A tryptophan on a strand of the target, a ParE-like toxin domain-containing protein from Vibrionaceae, lay where the CDR2 and CDR3 loops of a nanobody met. Nearby helices presented arginine and lysine side chains to the nanobody's aspartates. All structures and outcomes here are a model's predictions, plausible but never measured.

Target sequence: MGKHLSIKIGNLPRTFKKSLSGMPPEIAKKARNITQQIASGTPTGEFEAKRLTINRKVLSFKIGSRYRMLMAETPNGIEPWMCCSHEDYNKIYMRISTS

Starting nanobody: DVQLVESGGGLVQPGGSLRLSCAASGFTSSIESVGWFRQAPGKEREFIGAIFWAGNITFYAISEKGRFTISRDNSKNTLYLQMNSLRPEDTAVYYCAKSDDIPTDDPSDIDYWGQGTLVTVSS

Backbone model:
């Protein structure tokens, strides 16, 4: 069973939108496209989403060869969190923990 | 109404531990986050960590992972910051912070701030 966004595409989190403004335009477009398809019911597995070992509630999506998008799983569905470069992803990965 | 009330600050010796509390209210969505920042004299506010309230996902400043632990008590709507191995450079006003958004380490993205609680680490 696939995961669905808990909020509508028009109400994307500010943190996520801000992270996209820092990305190359083509990367931001791909990230939005994946998010829109998930919001429309496409399972995350179609995009080869990977759950992080350190916290399996976080989903990681490759965007091209040098970028990643993260989403957070909640009881209400998944939330887009941020898009970042591969270099920044390695630093961000180390900052995530379970509570 | 969003209210954030910090407590637990005080004077502690180097090497000691302290637990801060933030009583938080006014949660209305599934994407809200609550976290901790600190501000030392003459410095800018510095992110410590935050929790995605509904998702139970914590996100720390890289420098603070390991000594500081954020946790929550759903039954009391309380966020905690457990600080261990305290050092004089940890002296700061510690702020509880809430965003109507998923976790952020940028103080300009915070929607609500508590009044702050002073922690002094000194021999």
């Amino acid at each position: 069973m696939g995961k669905h966004l808990s909020i509508k595409i028009g109400n994307l989190p500010r943190t996520f939108k801000k992270s996209l403004s820092g990305m190359p335009p083509e990367i931001a477009k791909k990230a939005r496209n994946i998010t829109q398809q998930i919001a429309s019911g496409t399972p995350t597995g179609e995009f080869e989403a990977k759950r992080l070992t350190i916290n399996r509630k976080v989903l990681s999506f490759k965007i091209g060869s040098r970028y990643r998008m993260l989403m957070a799983e909640t009881p209400n569905g998944i939330e887009p969190w941020m898009c970042c470069s591969h270099e920044d992803y390695n630093k961000i990965y180390m900052r995530i923990s379970t509570s | 109404d969003v209210q954030l009330v910090e407590s637990g600050g005080g004077l502690v010796q180097p090497g000691g531990s302290l637990r801060l509390s933030c009583a938080a209210s006014g949660f209305t969505s599934s994407i809200e986050s609550v976290g901790w920042f600190r501000q030392a004299p003459g410095k800018e506010r510095e992110f410590i960590g935050a929790i995605f309230w509904a998702g139970n996902i914590t996100f720390y400043a890289i420098s603070e992972k390991g000594r500081f632990t954020i946790s929550r008590d759903n039954s009391k709507n309380t966020l905690y910051l457990q600080m261990n191995s305290l050092r004089p450079e940890d002296t700061a006003v510690y702020y509880c912070a809430k965003s109507d958004d998923i976790p952020t380490d940028d103080p300009s993205d915070i929607d609500y701030w508590g009044q702050g609680t002073l922690v002094t680490v000194s021999s």

Numbering runs sequentially along each chain, without an antibody scheme. Each candidate was built on the best design so far, called the reference, and compared with it.

The first candidate carried N56→G in CDR2, where the asparagine had hydrogen-bonded to target S99. As a result of this substitution, predicted affinity increased, and the candidate became the reference. G56 made a backbone hydrogen bond to target N55 instead. Glycine allows backbone angles that other residues resist, which may have let the loop settle more comfortably.

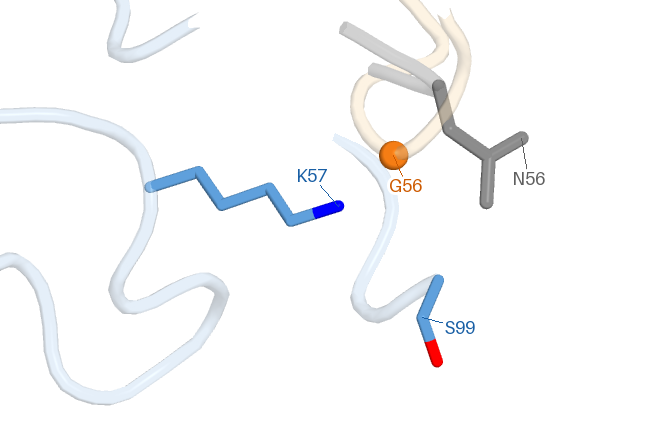
N56→G beside target K57 and S99, with the old side chain gray, the new residue orange and the target's residues blue. These views use one predicted model apiece and draw its polar contacts as dashes; the text goes by what most predictions agree on, which may be fewer bonds.

The next candidate combined I57→Y in CDR2 with D101→V in CDR3. I57 had rested against target K57, V58, A72 and the tryptophan, W81, while D101 had touched target P13, salt-bridged to R14 and hydrogen-bonded to T15. Computed affinity following the pair turned out far lower. No reliable pose emerged, so crowding by the ring and loss of the charge both remained possible causes.

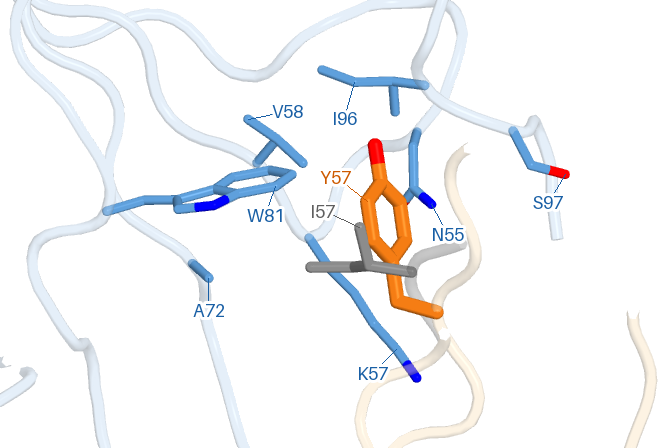
I57→Y, laid onto the earlier design's pose, among target K57, V58, A72 and W81.

G55→Y and T58→S came together in CDR2. G55 had grazed target K57, and T58 had paired backbone to backbone with target S97. Grafting both onto the reference greatly loosened its predicted grip, and the model could not place the binder with confidence. Since serine can make the same backbone bond, the bulky tyrosine was the likelier cause, though it was not tested alone.

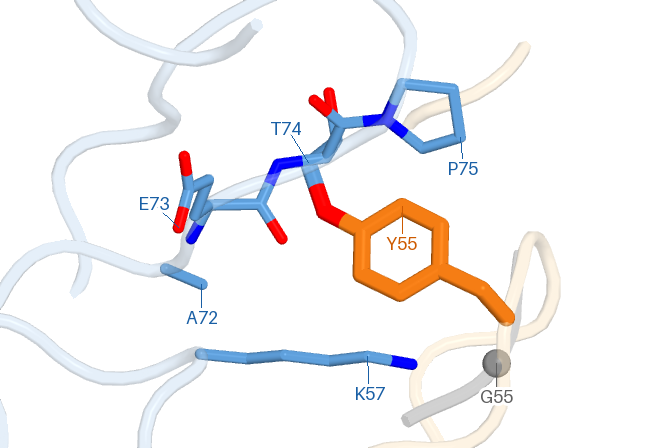
G55→Y near target K57 and the stretch from A72 to P75.

F59→N replaced a CDR2 ring that had lain against target W81, R95 and I96. With this substitution, we saw much looser modelled binding. The pose became uncertain, probably because a small polar amide could not cover the largely nonpolar surface under the ring.

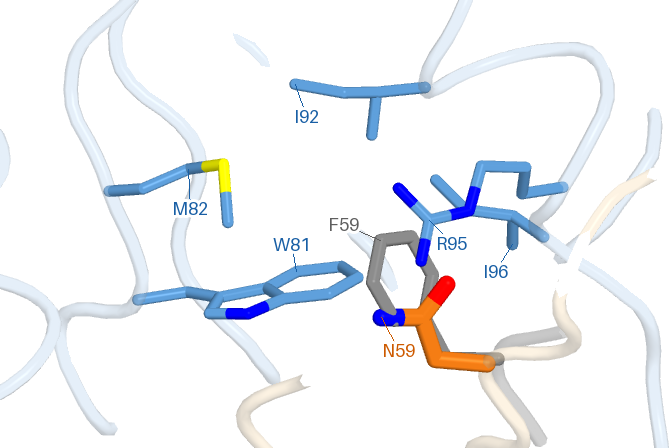
F59→N with target W81, M82, I92, R95 and I96.

In CDR3, D105→Y exchanged an aspartate that had formed a salt bridge with target R95. As a result, predicted affinity decreased sharply. There was no dependable structure to inspect, but a large neutral ring would have left that arginine without its partner charge.

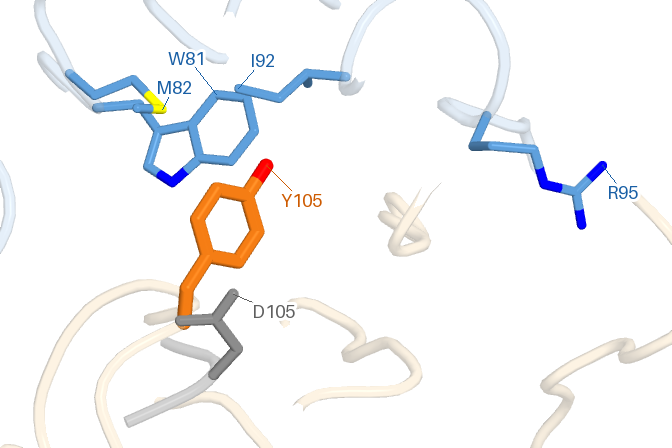
D105→Y near target R95, W81, M82 and I92.

F52→L altered a CDR2 residue in contact with target A72 and W81. Computed affinity turned out essentially unchanged, and the reference kept F52. The leucine only brushed target A72 and T74, while binder P103 came to rest on W81, perhaps making up for the missing ring.

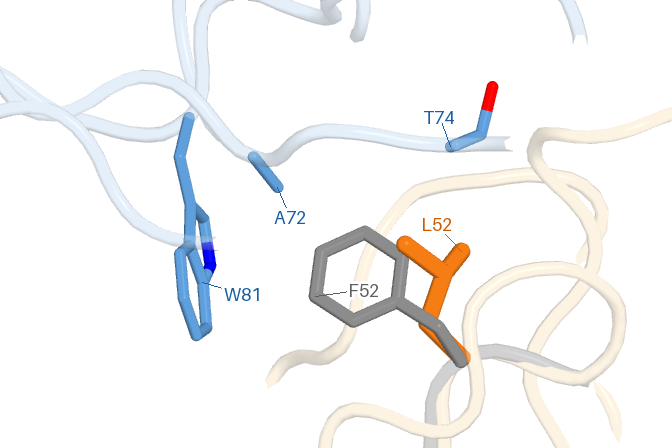
F52→L beside target A72, T74 and W81.

P103→N changed a CDR3 proline that had made only glancing contact with target T15 and W81. Grafting it onto the reference loosened the predicted grip severely and left no trustworthy pose. Such light contacts did not explain the loss. Proline restricts the backbone, so it may have been holding CDR3 in shape.

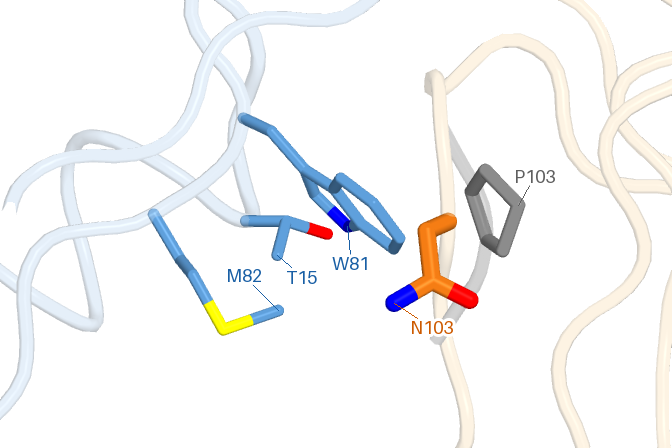
P103→N with target T15, W81 and M82.

D106→I and D109→K replaced two CDR3 aspartates, both salt-bridged to target K18. When they were introduced, we saw far looser predicted binding, with no settled arrangement of the complex. The lysine had lost both partners and may have faced a like charge, although the two effects could not be separated.

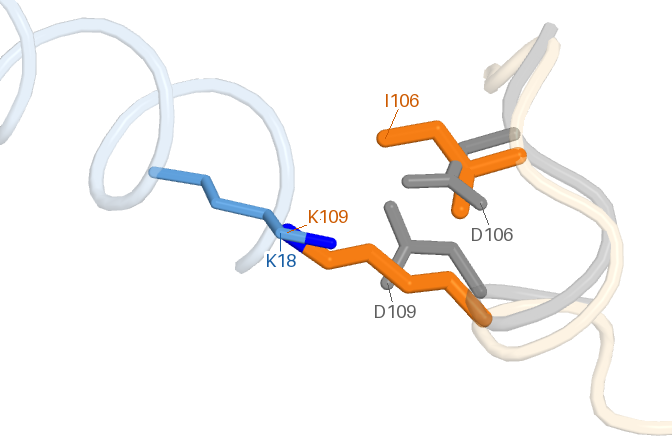
D106→I and D109→K, laid onto the earlier design's pose, beside target K18.

F52→Y added a hydroxyl to the ring that had touched target A72 and W81. As a result, modelled affinity decreased. Y52 kept A72 but lost W81, which binder P103 now contacted, and binder S30 came away from target N76. Since leucine had been tolerated, the trouble plausibly lay in the hydroxyl's polarity or extra length.

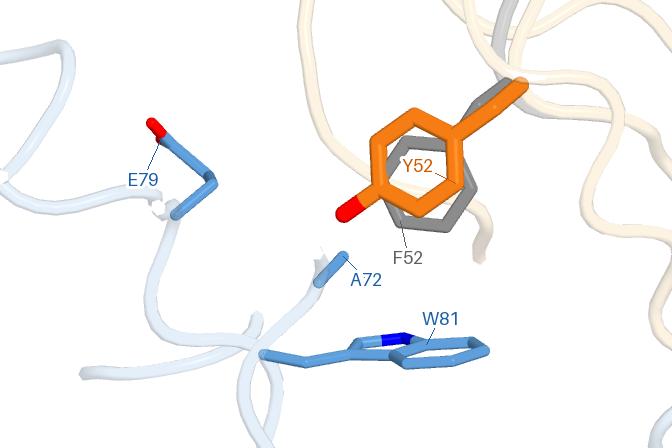
F52→Y near target A72, E79 and W81.

D109→Q put a neutral amide where the aspartate had leaned on target K18 and paired with its charge. Predicted affinity following this substitution turned out about the same, and the reference stood. Q109 hydrogen-bonded to target R14, and binder P103 gained a backbone hydrogen bond to W81. These bonds may have offset the lost bridge, particularly with D106 still available to K18.

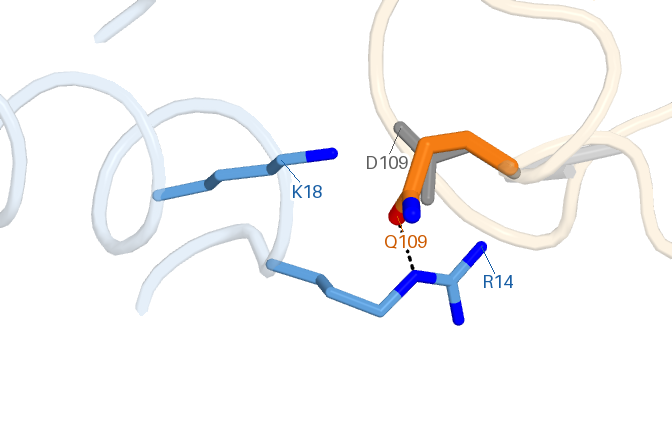
D109→Q with target R14 and K18.

Another candidate joined F59→Y to S99→N in the binder's CDR3. F59 had covered target W81, R95 and I96, and the serine had hydrogen-bonded to target R14. Grafting the pair onto the reference loosened its computed grip. Yet both positions kept their partners, and Y59 added a hydrogen bond to R95. The contacts did not account for the decline, and neither substitution could be singled out.

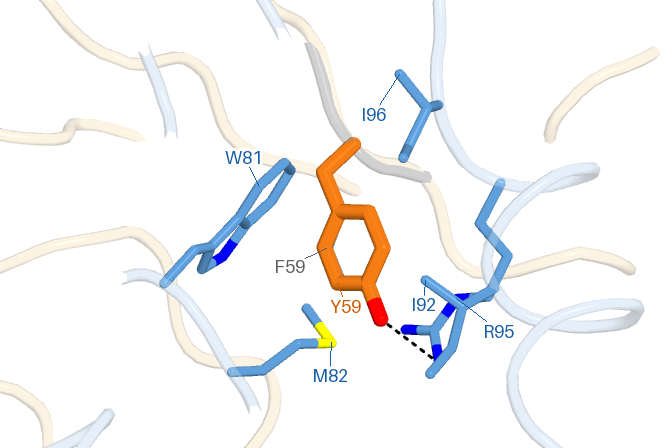
F59→Y among target W81, M82, I92, R95 and I96.

S30→R in CDR1 was paired with D101→E. S30 had touched target N76, and D101 had engaged target P13, R14 and T15. With both introduced, we saw looser predicted binding. R30 merely skimmed target S6 and N76, and E101 lost the R14 salt bridge and the T15 hydrogen bond, although binder F59 gained target I92. Glutamate may have been too long to position its charge well, but R30 could also have contributed.

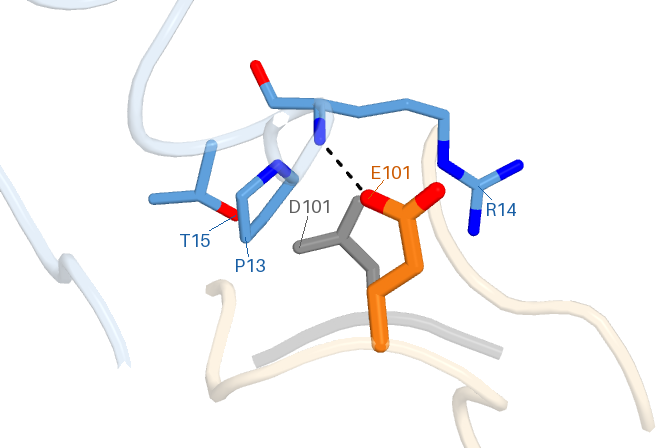
D101→E beside target P13, R14 and T15.

F52→R and G55→S changed the CDR2 ring lying on target A72 and W81 and the glycine just reaching target K57. As a result, expected affinity decreased steeply, and the binder's placement was unreliable. A charge beside a nonpolar patch, a side chain where the loop needed glycine, or both could have been responsible.

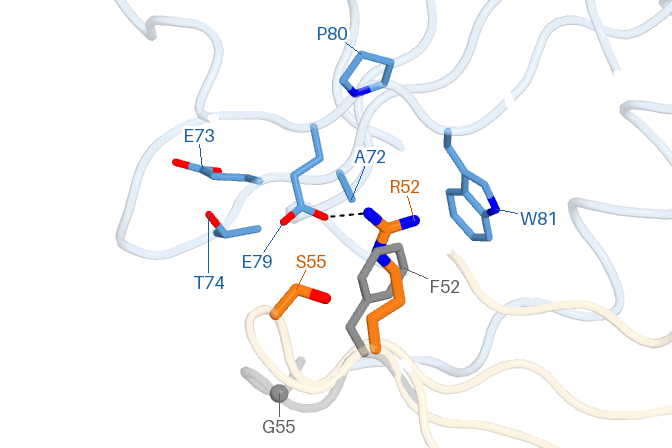
F52→R and G55→S near target A72 to T74 and E79 to W81.

A54→S in CDR2 and T104→S in CDR3 involved residues that had lightly touched target P75 and T15, respectively. Predicted affinity following the pair turned out higher, and both were carried into the new reference. S54 sat more closely against P75, S104 still only grazed T15, and binder S30 gained a backbone hydrogen bond to target N76. The contacts hinted at position 54, but no candidate isolated it.

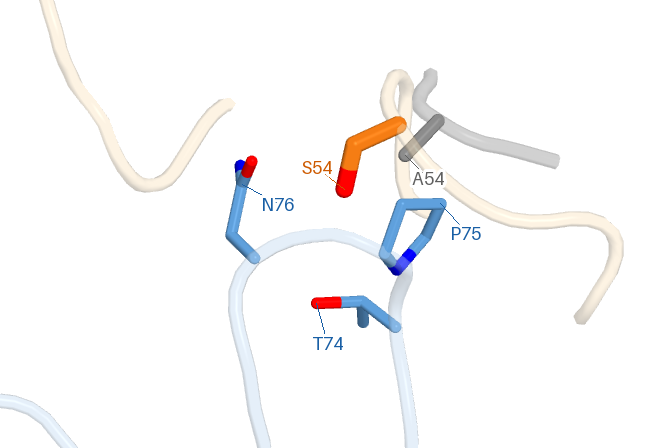
A54→S with target T74, P75 and N76.

F59→W enlarged a ring that, in this reference, had nestled among target W81, M82, I92 and R95. Grafting it in greatly loosened the modelled grip. W59 traded I92 for I96, binder S30 lost its bond to target N76, and binder I102 lost contact with target F16. The indole was probably too large to fit without shifting the rest of the binder.

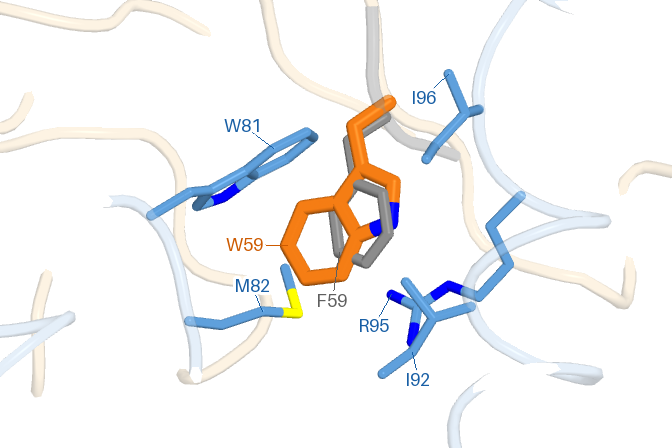
F59→W among target W81, M82, I92, R95 and I96.

I102→P replaced a CDR3 side chain that had contacted target P13, T15, F16 and W81. When it was introduced, we saw much tighter predicted binding, and the candidate became the reference. P102 kept only P13 and W81, but binder D101 gained a salt bridge to target R14, P103 settled on W81, and D109 reached T15. Hydrogen bonds from binder S30 and S99 were lost, as was the contact of F59 with target M82. Consecutive prolines may have stiffened CDR3 in a shape that suited the site.

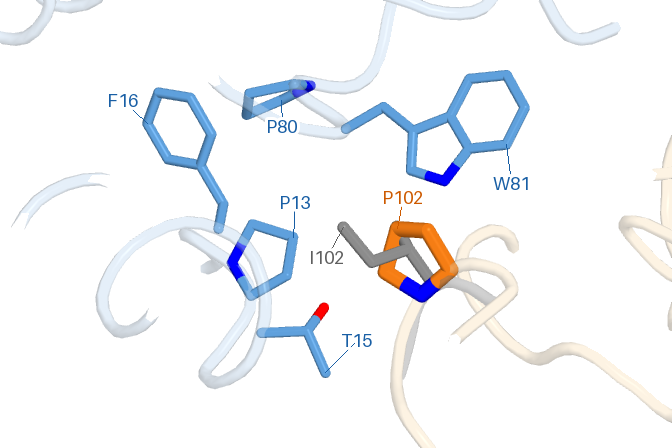
I102→P with target P13, T15, F16, P80 and W81.

That candidate was the best overall. It carried N56→G, A54→S, T104→S and I102→P, and was predicted to bind far better than the start, with a confidently modelled interface.

Final nanobody: DVQLVESGGGLVQPGGSLRLSCAASGFTSSIESVGWFRQAPGKEREFIGAIFWSGGITFYAISEKGRFTISRDNSKNTLYLQMNSLRPEDTAVYYCAKSDDPPSDDPSDIDYWGQGTLVTVSS

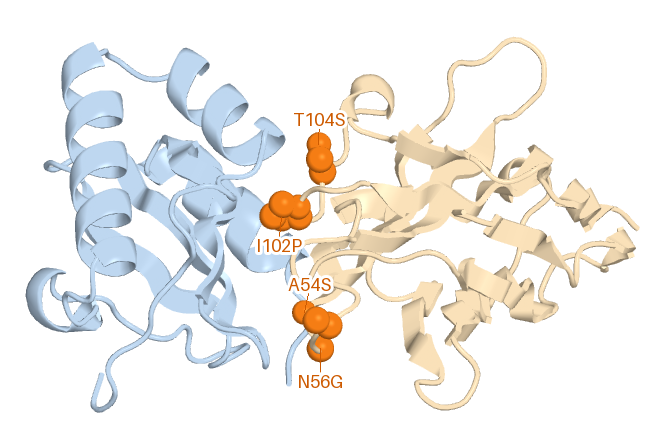
The final complex, with the target pale blue, the binder pale orange and the side chains that differ from the start as orange spheres.

Taken together, the predictions favored a closely fitted nonpolar cover for target W81 and its neighbors, supplied by binder F52, I57, F59, P102 and P103. Position 59 did best as phenylalanine, while 52 accepted phenylalanine or leucine. Alongside this core, binder T58 and Y60 paired with the backbone of target S97 and R95. Loop shape seemed to matter too, with small residues favored at 54 to 56 and prolines at 102 and 103.

For the target's positive charges, the predictions favored aspartates: binder D101 and D111 facing R14, D105 facing R95, and D106 facing K18, with either aspartate or glutamine at 109. They argued against a smaller polar or a larger side chain at 59, tyrosine at 52 or 105, asparagine in place of P103, and stripping K18 of both acidic partners. Replacing binder G55, I57 or D101 also looked risky, although those substitutions were seen only in pairs.